Client: This site on an MTH1187 family thiamine-binding protein from Nitrososphaerota mixes greasy side chains, charges and exposed backbone across a helix, a loop and a strand. How can a nanobody cover the greasy parts while satisfying the polar ones?

The target is: MITAEISLVHVGSRSGTSMSKEIAIAFDAISGIKDLRATLTPLGTQIQSNSMVDILNAINIAHEAVKSSGIKRIISIVHIDERLDKEQNLDQKVDSVINKLK

My starting nanobody is: QVQLVETGGGLVQAGGSLRLSCAASGRTSGINVMAWFRQAPGTEREFVALIGRFGVAHYADSVKGRFVISRDNDKNMAYLQMNSLKSEDTAIYYCGANLGRGNVNGREPESYDYWGQGTQVTVSS

This is the structural model for those sequences.
């Protein structure tokens, strides 16, 4: 299982500093990808898949969807976590931390 | 709190076309993804097509190029234009809607919060 987070930043927005529409457009595009799960967060979209190719394709799809909204420059920050020693999904990452707090 | 009603099902000859409609009512402002699934007797619900609030559509491989999903957010409607129908398209077609919360895959029926009662599509050979 590979987990990642994509955070969108853009420059020169006509509508001020709000990113919420662009984040929603990207999440909209990602949430229908085969064999991929997505979670909307305040700063972006967290994704999980068994395939690195699907993770990279999701990043591409997010950029293409946001380009269609009229944005002229997109900066994204992507964190990818590929754990080779055990399977772990996004919920299990949160649960692991929560369990340490007890 | 959301009701979904499908219309437009019926009997059609192979190669023909049919258009399904899904009307959402109630507290519809939270709906993010609308989708069509289908179920033939003795099978699980199968993904057909989905469309997000901003118009991005995804299709099952079996219907790509033949079916077109569309959506009218002002009227809270989703549509499925079905062309070049085949006998294997015979099923009950269900409209689904989700709020886009949690860890979702729009191709899985478990990601949907609301369902319609379904409309029968029968394709005769």
């Amino acid at each position: 299982m590979i987990t990642a987070e994509i955070s969108l930043v853009h420059v020169g927005s006509r509508s001020g500093t709000s990113m919420s529409k662009e984040i929603a457009i990207a999440f909209d595009a990602i949430s229908g990808i085969k064999d991929l799960r997505a979670t909307l967060t305040p700063l972006g979209t967290q994704i999980q898949s068994n395939s690195m190719v699907d993770i990279l394709n999701a990043i591409n799809i997010a950029h293409e969807a946001v380009k269609s909204s009229g944005i002229k420059r997109i900066i994204s920050i992507v964190h990818i976590d590929e754990r080779l020693d055990k399977e772990q999904n996004l919920d299990q990452k949160v649960d692991s931390v929560i369990n340490k707090l007890k | 709190q959301v009701q979904l009603v499908e219309t437009g099902g019926g009997l059609v000859q192979a190669g023909g076309s049919l258009r399904l409609s899904c009307a959402a009512s109630g507290r519809t402002s939270g709906i993010n993804v609308m989708a069509w699934f289908r179920q033939a007797p003795g099978t699980e619900r199968e993904f057909v097509a989905l469309i997000g609030r901003f118009g991005v559509a995804h299709y099952a491989d079996s219907v790509k190029g033949r079916f077109v999903i569309s959506r009218d957010n002002d009227k809270n409607m989703a549509y499925l234009q079905m062309n070049s129908l085949k006998s294997e398209d015979t099923a009950i077609y269900y409209c689904g809607a989700n709020l886009g919360r949690g860890n979702v895959n729009g191709r899985e029926p478990e990601s949907y919060d609301y369902w319609g009662q379904g409309t029968q599509v029968t394709v005769s050979s």

Consultant: Judge each replacement against the working design, the best so far. All structures and outcomes here are computed, not measured. Replacements are always in the binder, and numbering runs sequentially along each chain, without an antibody scheme.

Client: The first step puts tyrosine in place of His58 in CDR2. The histidine hydrogen-bonds to the backbone of target Ala29 and Gly32 and rests against Gly32 and Ile33. Is it worth synthesizing for tighter binding?

Consultant: Yes, predicted binding improves, so it carries forward. Tyr58 loses the Gly32 hydrogen bond but keeps the other contacts, and binder Asn103 gains a bond to target Thr39. The larger ring may cover this surface better.

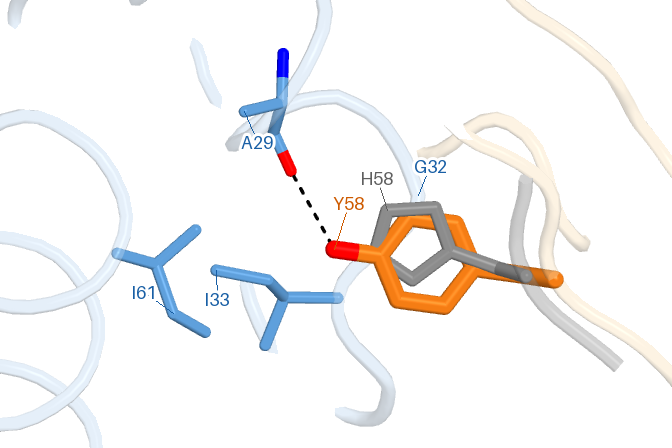
Tyrosine (orange) in place of His58 (gray), with target Ala29, Gly32, Ile33 and Ile61 (blue). Each close-up shows one of several predicted models, with close polar atoms joined by dashes; some don't hold up in repeat predictions, and the text doesn't count them.

Client: In CDR3, Val104 touches target Phe27 and pairs backbones with Ala38. Does isoleucine in place of Val104 strengthen or weaken binding?

Consultant: It is predicted to strengthen it, and joins the working design. The partners are unchanged, so the extra carbon probably fills space beside Phe27.

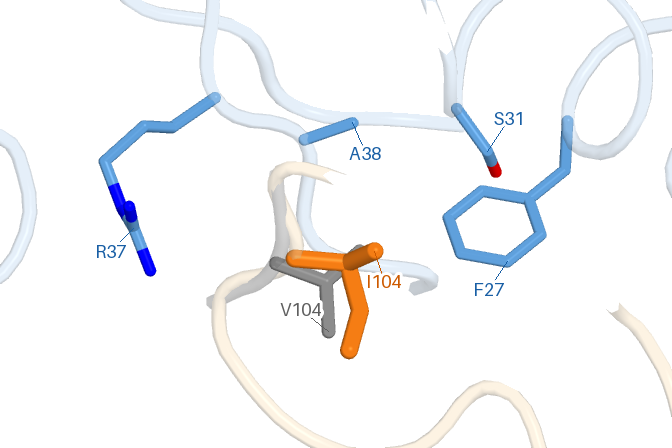
Isoleucine in place of Val104, with target Phe27, Ser31, Arg37 and Ala38.

Client: Take methionine in place of Phe54, which lies on target Ala24, Ile25 and Asp28, with valine in place of Ile104, Phe27's partner. Keep, cut or indifferent?

Consultant: Cut; modelled binding worsens. Met54 also reaches target Lys21, but Val104 loses Phe27. Undoing the previous gain may explain this, though methionine's effect isn't isolated.

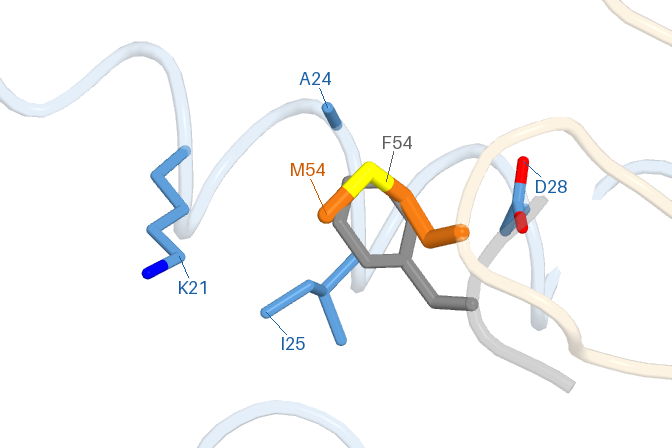
Methionine in place of Phe54, with target Lys21, Ala24, Ile25 and Asp28.

Client: Should I prioritize aspartate in place of Gly52, phenylalanine in place of Tyr58 and tyrosine in place of Gly100? Gly52 grazes target Asp28, Tyr58 bonds to Ala29, and Gly100 skims Phe27 and Leu40.

Consultant: No, predicted binding falls sharply, and no reliable complex emerges. Crowding at either glycine site, repulsion from Asp28 or the missing hydroxyl could each contribute.

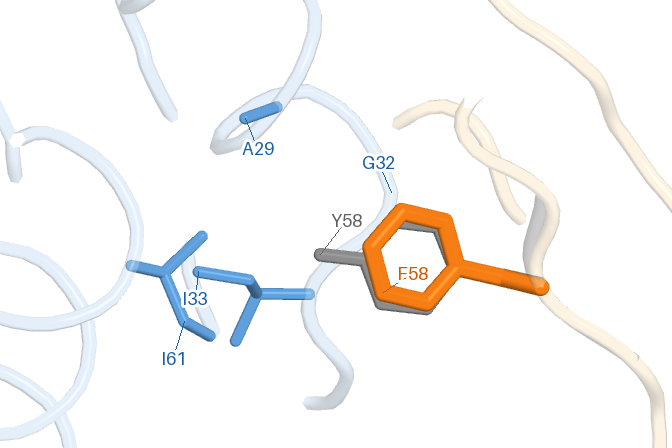
Phenylalanine in place of Tyr58, laid onto the earlier pose, with target Ala29, Gly32 and Ile33.

Client: Arg107 bonds to the backbone of target Gly32 and lies against Lys34. Would serine in place of Arg107 bind any differently?

Consultant: Yes, far more weakly in the prediction, with no dependable binding geometry. Serine is presumably too short to supply arginine's contacts with that loop.

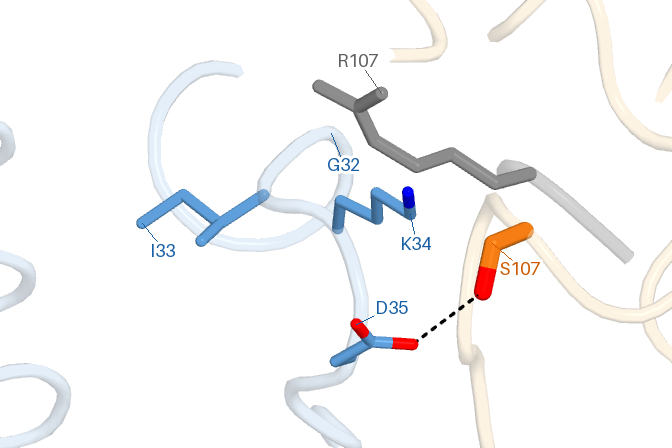
Serine in place of Arg107, with target Gly32, Ile33, Lys34 and Asp35.

Client: Next come tryptophan in place of Asn32 in CDR1 and threonine in place of Asn103. Asn32 scarcely reaches target Phe27, Asp28 and Ser31; Asn103 touches and bonds to Arg37. Worth making?

Consultant: Probably not; computed binding looks unchanged, so the working design stands. Trp32 meets target Ala24 and Phe27, while Thr103 trades a side-chain bond to Arg37 for one to Thr39. The added contact brings no evident benefit.

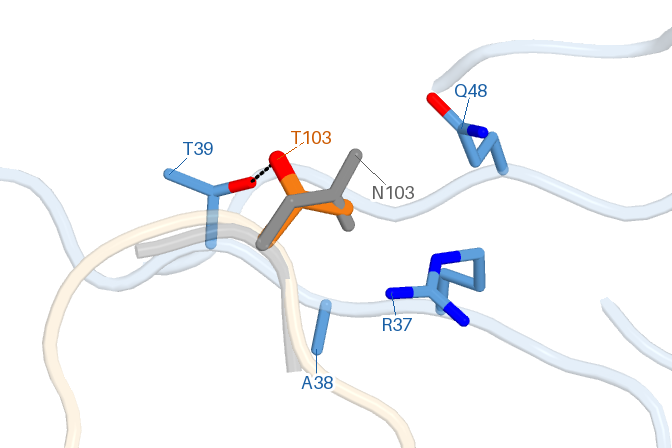
Threonine in place of Asn103, with target Arg37, Ala38, Thr39 and Gln48.

Client: Consider phenylalanine in place of both Leu50 and Tyr58, plus glycine in place of Asn105. Leu50 touches target Gly32, Tyr58 bonds to Ala29, and Asn105 leans on Arg37. Stronger or weaker?

Consultant: Much weaker, by prediction, and the binder cannot be placed with confidence. Extra bulk, a lost hydroxyl and a floppier CDR3 are all possible causes.

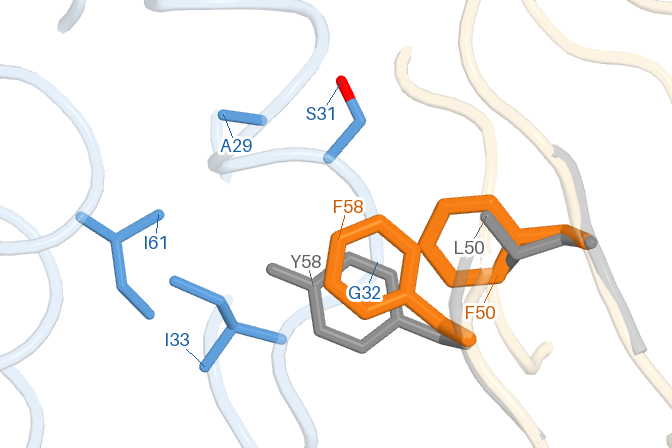
Phenylalanine in place of Leu50 and Tyr58, laid onto the earlier pose, with target Ala29, Ser31, Gly32 and Ile33.

Client: Give me a call on tryptophan in place of Asn32, methionine in place of Phe54 and isoleucine in place of Val56. Along the target helix, Asn32 hardly makes contact, Phe54 covers Ala24, Ile25 and Asp28, and Val56 touches Ala29.

Consultant: Keep all three; predicted binding improves. Trp32 covers target Ala24, Phe27 and Leu40 and hydrogen-bonds to Asp28. Met54 adds Lys21, Ile56 rests on Asp28 and Ala29, and the backbones of binder Gly55 and Ile56 bond to Asp28. Covering the helix while satisfying its carboxylate plausibly helps, but no single replacement can take the credit.

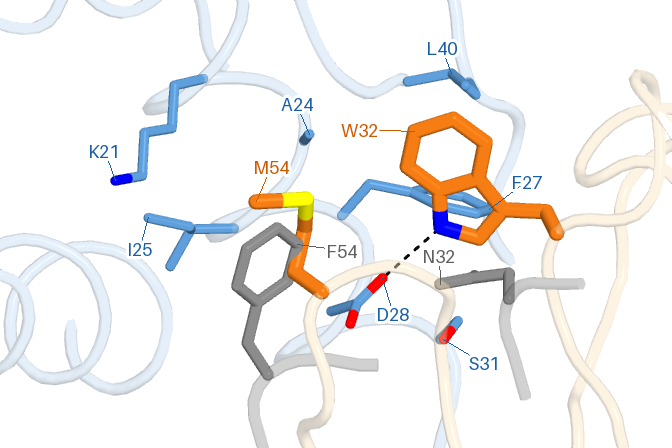
Methionine in place of Phe54 and tryptophan in place of Asn32, with target Lys21, Ala24, Phe27, Asp28 and Leu40.

Client: Gly100 only brushes target Phe27 and Leu40. Does alanine in place of Gly100 deserve priority?

Consultant: Not particularly; modelled binding is unchanged, and glycine stays. The methyl reaches Phe27 but perhaps buries too little to matter.

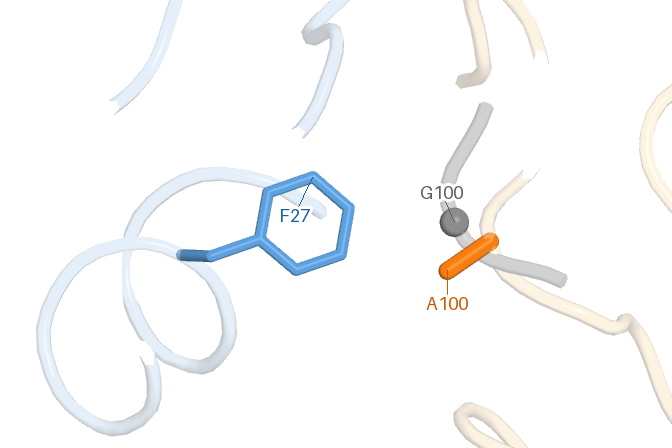
Alanine in place of Gly100, with target Phe27.

Client: Tyr58 now lies over target Ala29 and Gly32, still bonding to Ala29's backbone. Would leucine in place of Tyr58 make a difference?

Consultant: Yes, binding is expected to be far weaker. Leu58 retains only Gly32, and binder Leu50 loses its contact there. Greasiness alone apparently cannot replace a ring that also donates a hydrogen bond.

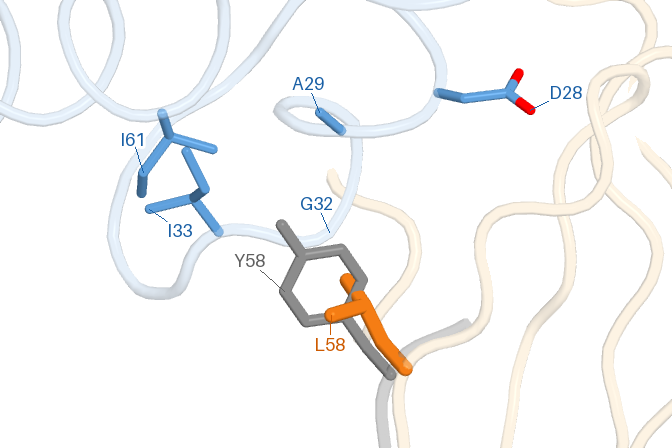
Leucine in place of Tyr58, with target Asp28, Ala29, Gly32 and Ile33.

Client: Is lysine in place of Trp32, with glutamate in place of Arg107, worth synthesizing? Trp32 contacts target Ala24, Phe27, Asp28 and Leu40; Arg107 bonds to Gly32 but sits near the target's similarly charged Lys34.

Consultant: No, it is predicted to bind far worse, with no trustworthy pose. The new charges look complementary to Asp28 and Lys34, but probably cannot repay lost packing and hydrogen bonds.

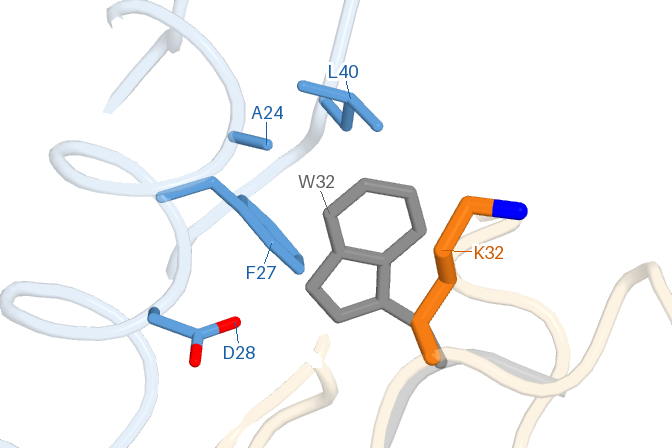
Lysine in place of Trp32, with target Ala24, Phe27, Asp28 and Leu40.

Client: Does aspartate in place of Ile104, which touches target Phe27 and pairs with Ala38, strengthen or weaken binding?

Consultant: It is predicted to weaken it greatly. Asp104 loses both interactions and merely grazes target Ser31, Arg37 and Ala38. A carboxylate is likely costly to strip of water beside Phe27.

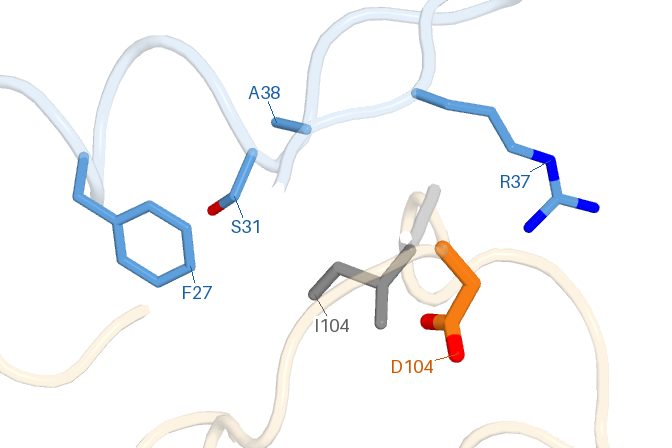
Aspartate in place of Ile104, with target Phe27, Ser31, Arg37 and Ala38.

Client: This step puts threonine in place of both Val33 and Asn103. Val33 skims target Ser31; Asn103 rests on Arg37, its backbone bonding to Arg37 and Thr39. Your call?

Consultant: Keep both; computed binding improves. Thr33 has no steady target contact. Thr103 retains Arg37, touches Gln48 and bonds to Thr39 through its side chain, while binder Asn105 gains a bond to target Ile33's backbone. Threonine suits strand-like geometry, but Thr103 gives no gain in its earlier pairing, so the credit remains uncertain.

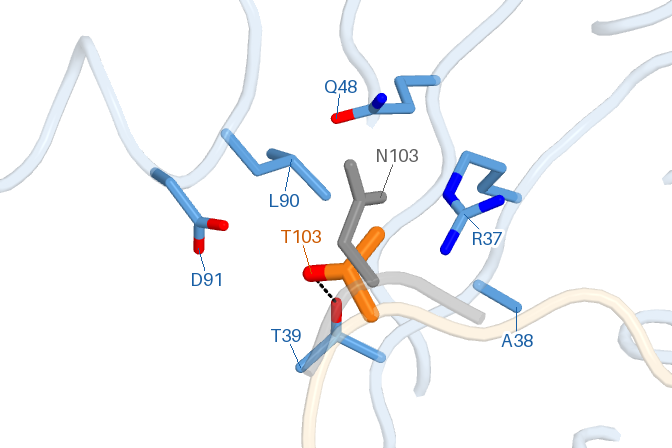
Threonine in place of Asn103, with target Arg37, Thr39, Gln48, Leu90 and Asp91.

Client: Should I prioritize arginine in place of Leu50, glutamate in place of Gly55 and glutamine in place of Gly100? Leu50 touches target Gly32, Gly55's backbone bonds to Asp28, and Gly100 brushes Phe27 and Leu40.

Consultant: No, predicted binding falls. Arg50 forms a salt bridge with target Asp28 and bonds to Ser31, Glu55 keeps the backbone bond, and Gln100 settles against Phe27 and Leu40. However, binder Arg53 and Asn105 lose their bonds to Asp28 and Ile33, respectively. Those losses, or another acid near Asp28, may outweigh the gains.

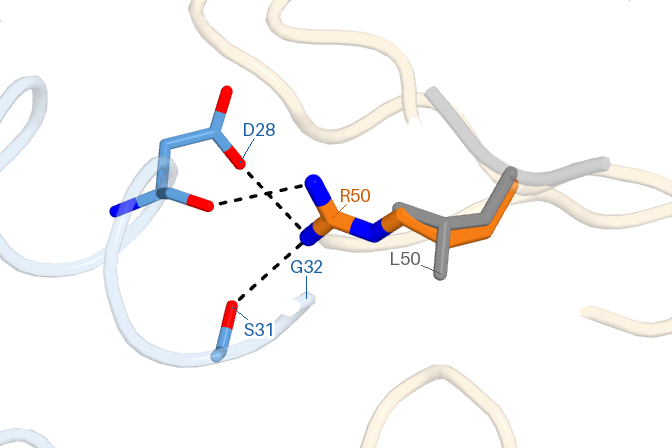
Arginine in place of Leu50, with target Asp28, Ser31 and Gly32.

Client: Would lysine in place of Tyr58, the ring over target Ala29 and Gly32, change binding?

Consultant: Yes, modelled binding weakens. Lys58 keeps the Ala29 hydrogen bond and Gly32 contact but loses packing against Ala29, and binder Leu50 loses Gly32. The drop is smaller than with leucine, suggesting that both donor and ring matter.

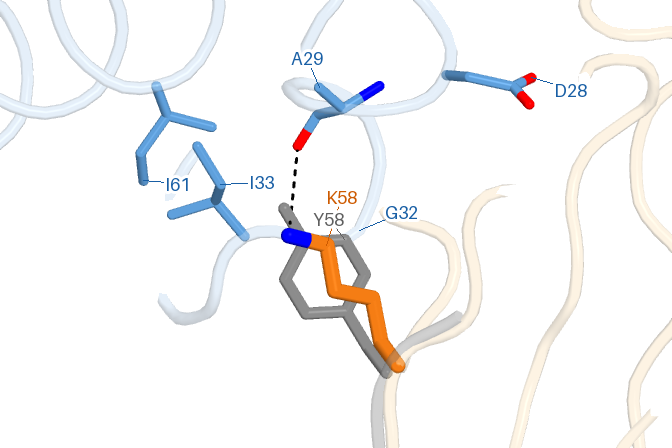
Lysine in place of Tyr58, with target Asp28, Ala29, Gly32 and Ile33.

Client: Thr103 engages target Arg37, Thr39 and Gln48. Is lysine in place of Thr103 worth making?

Consultant: Probably not; predicted binding is about level, so threonine stays. Lys103 still touches Arg37 and Gln48, and a new hydrogen bond to Gln48 may offset those lost to Arg37 and Thr39.

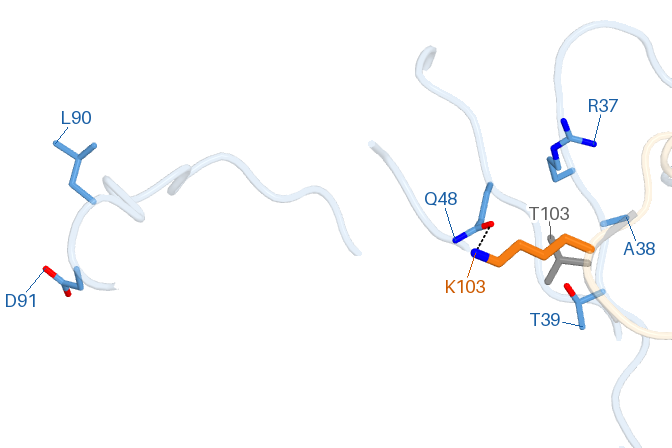
Lysine in place of Thr103, with target Arg37, Ala38, Thr39 and Gln48.

Client: Ile104 now sits against target Phe27 and Ser31, still paired with Ala38. Is binding stronger or weaker with lysine in place of Ile104?

Consultant: Weaker, by prediction. The backbone pairing survives but the packing goes, which again suggests that this spot prefers a branched hydrocarbon.

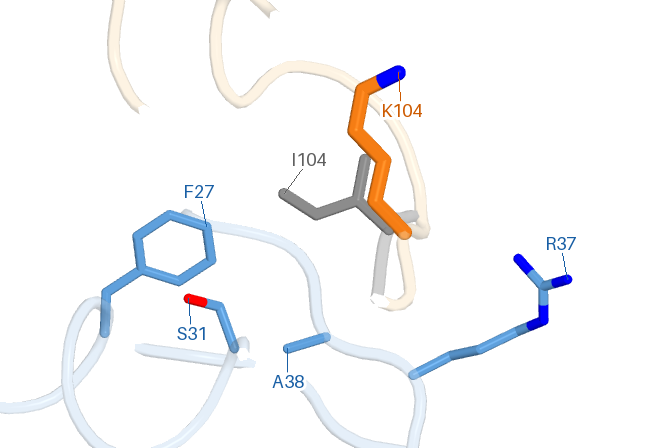
Lysine in place of Ile104, with target Phe27, Ser31, Arg37 and Ala38.

Client: Which design comes out best overall?

Consultant: The one carrying Trp32, Thr33, Met54, Ile56, Tyr58, Thr103 and Ile104. It is predicted to bind far better than the start, with a confidently modelled interface.

Its sequence is: QVQLVETGGGLVQAGGSLRLSCAASGRTSGIWTMAWFRQAPGTEREFVALIGRMGIAYYADSVKGRFVISRDNDKNMAYLQMNSLKSEDTAIYYCGANLGRGTINGREPESYDYWGQGTQVTVSS

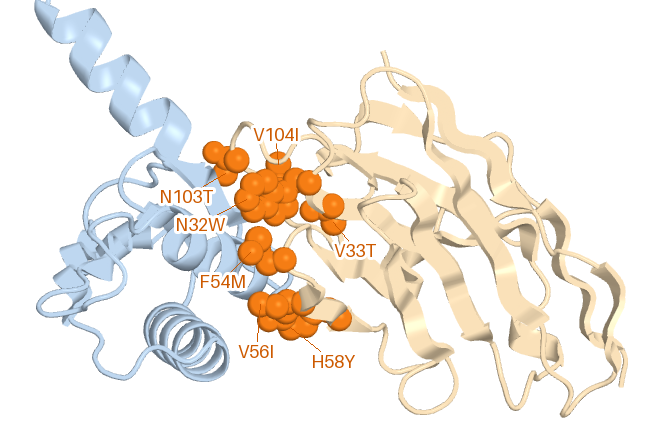
The final complex, with the target pale blue, the binder pale orange and side chains that differ from the start as orange spheres.

Client: So what does this target want from a binder?

Consultant: The predictions most clearly favor a hydrogen-bonding ring at binder position 58, over target Ala29 and Gly32; isoleucine at 104, against Phe27 and backbone-paired with Ala38; and arginine at 107, reaching Gly32's backbone.

As a group, they favor binder Trp32, Met54 and Ile56 covering the helix, with tryptophan and the CDR2 backbone bonding to target Asp28. Position 103 is more tolerant, accepting threonine or lysine beside the strand. Binder Glu108 keeps its salt bridge to target Arg37, though its importance is untested.

They disfavor charge at 104, leucine or lysine at 58, and serine at 107. Be wary, too, of adding several large or charged side chains together: even with a new salt bridge, predicted binding can fall.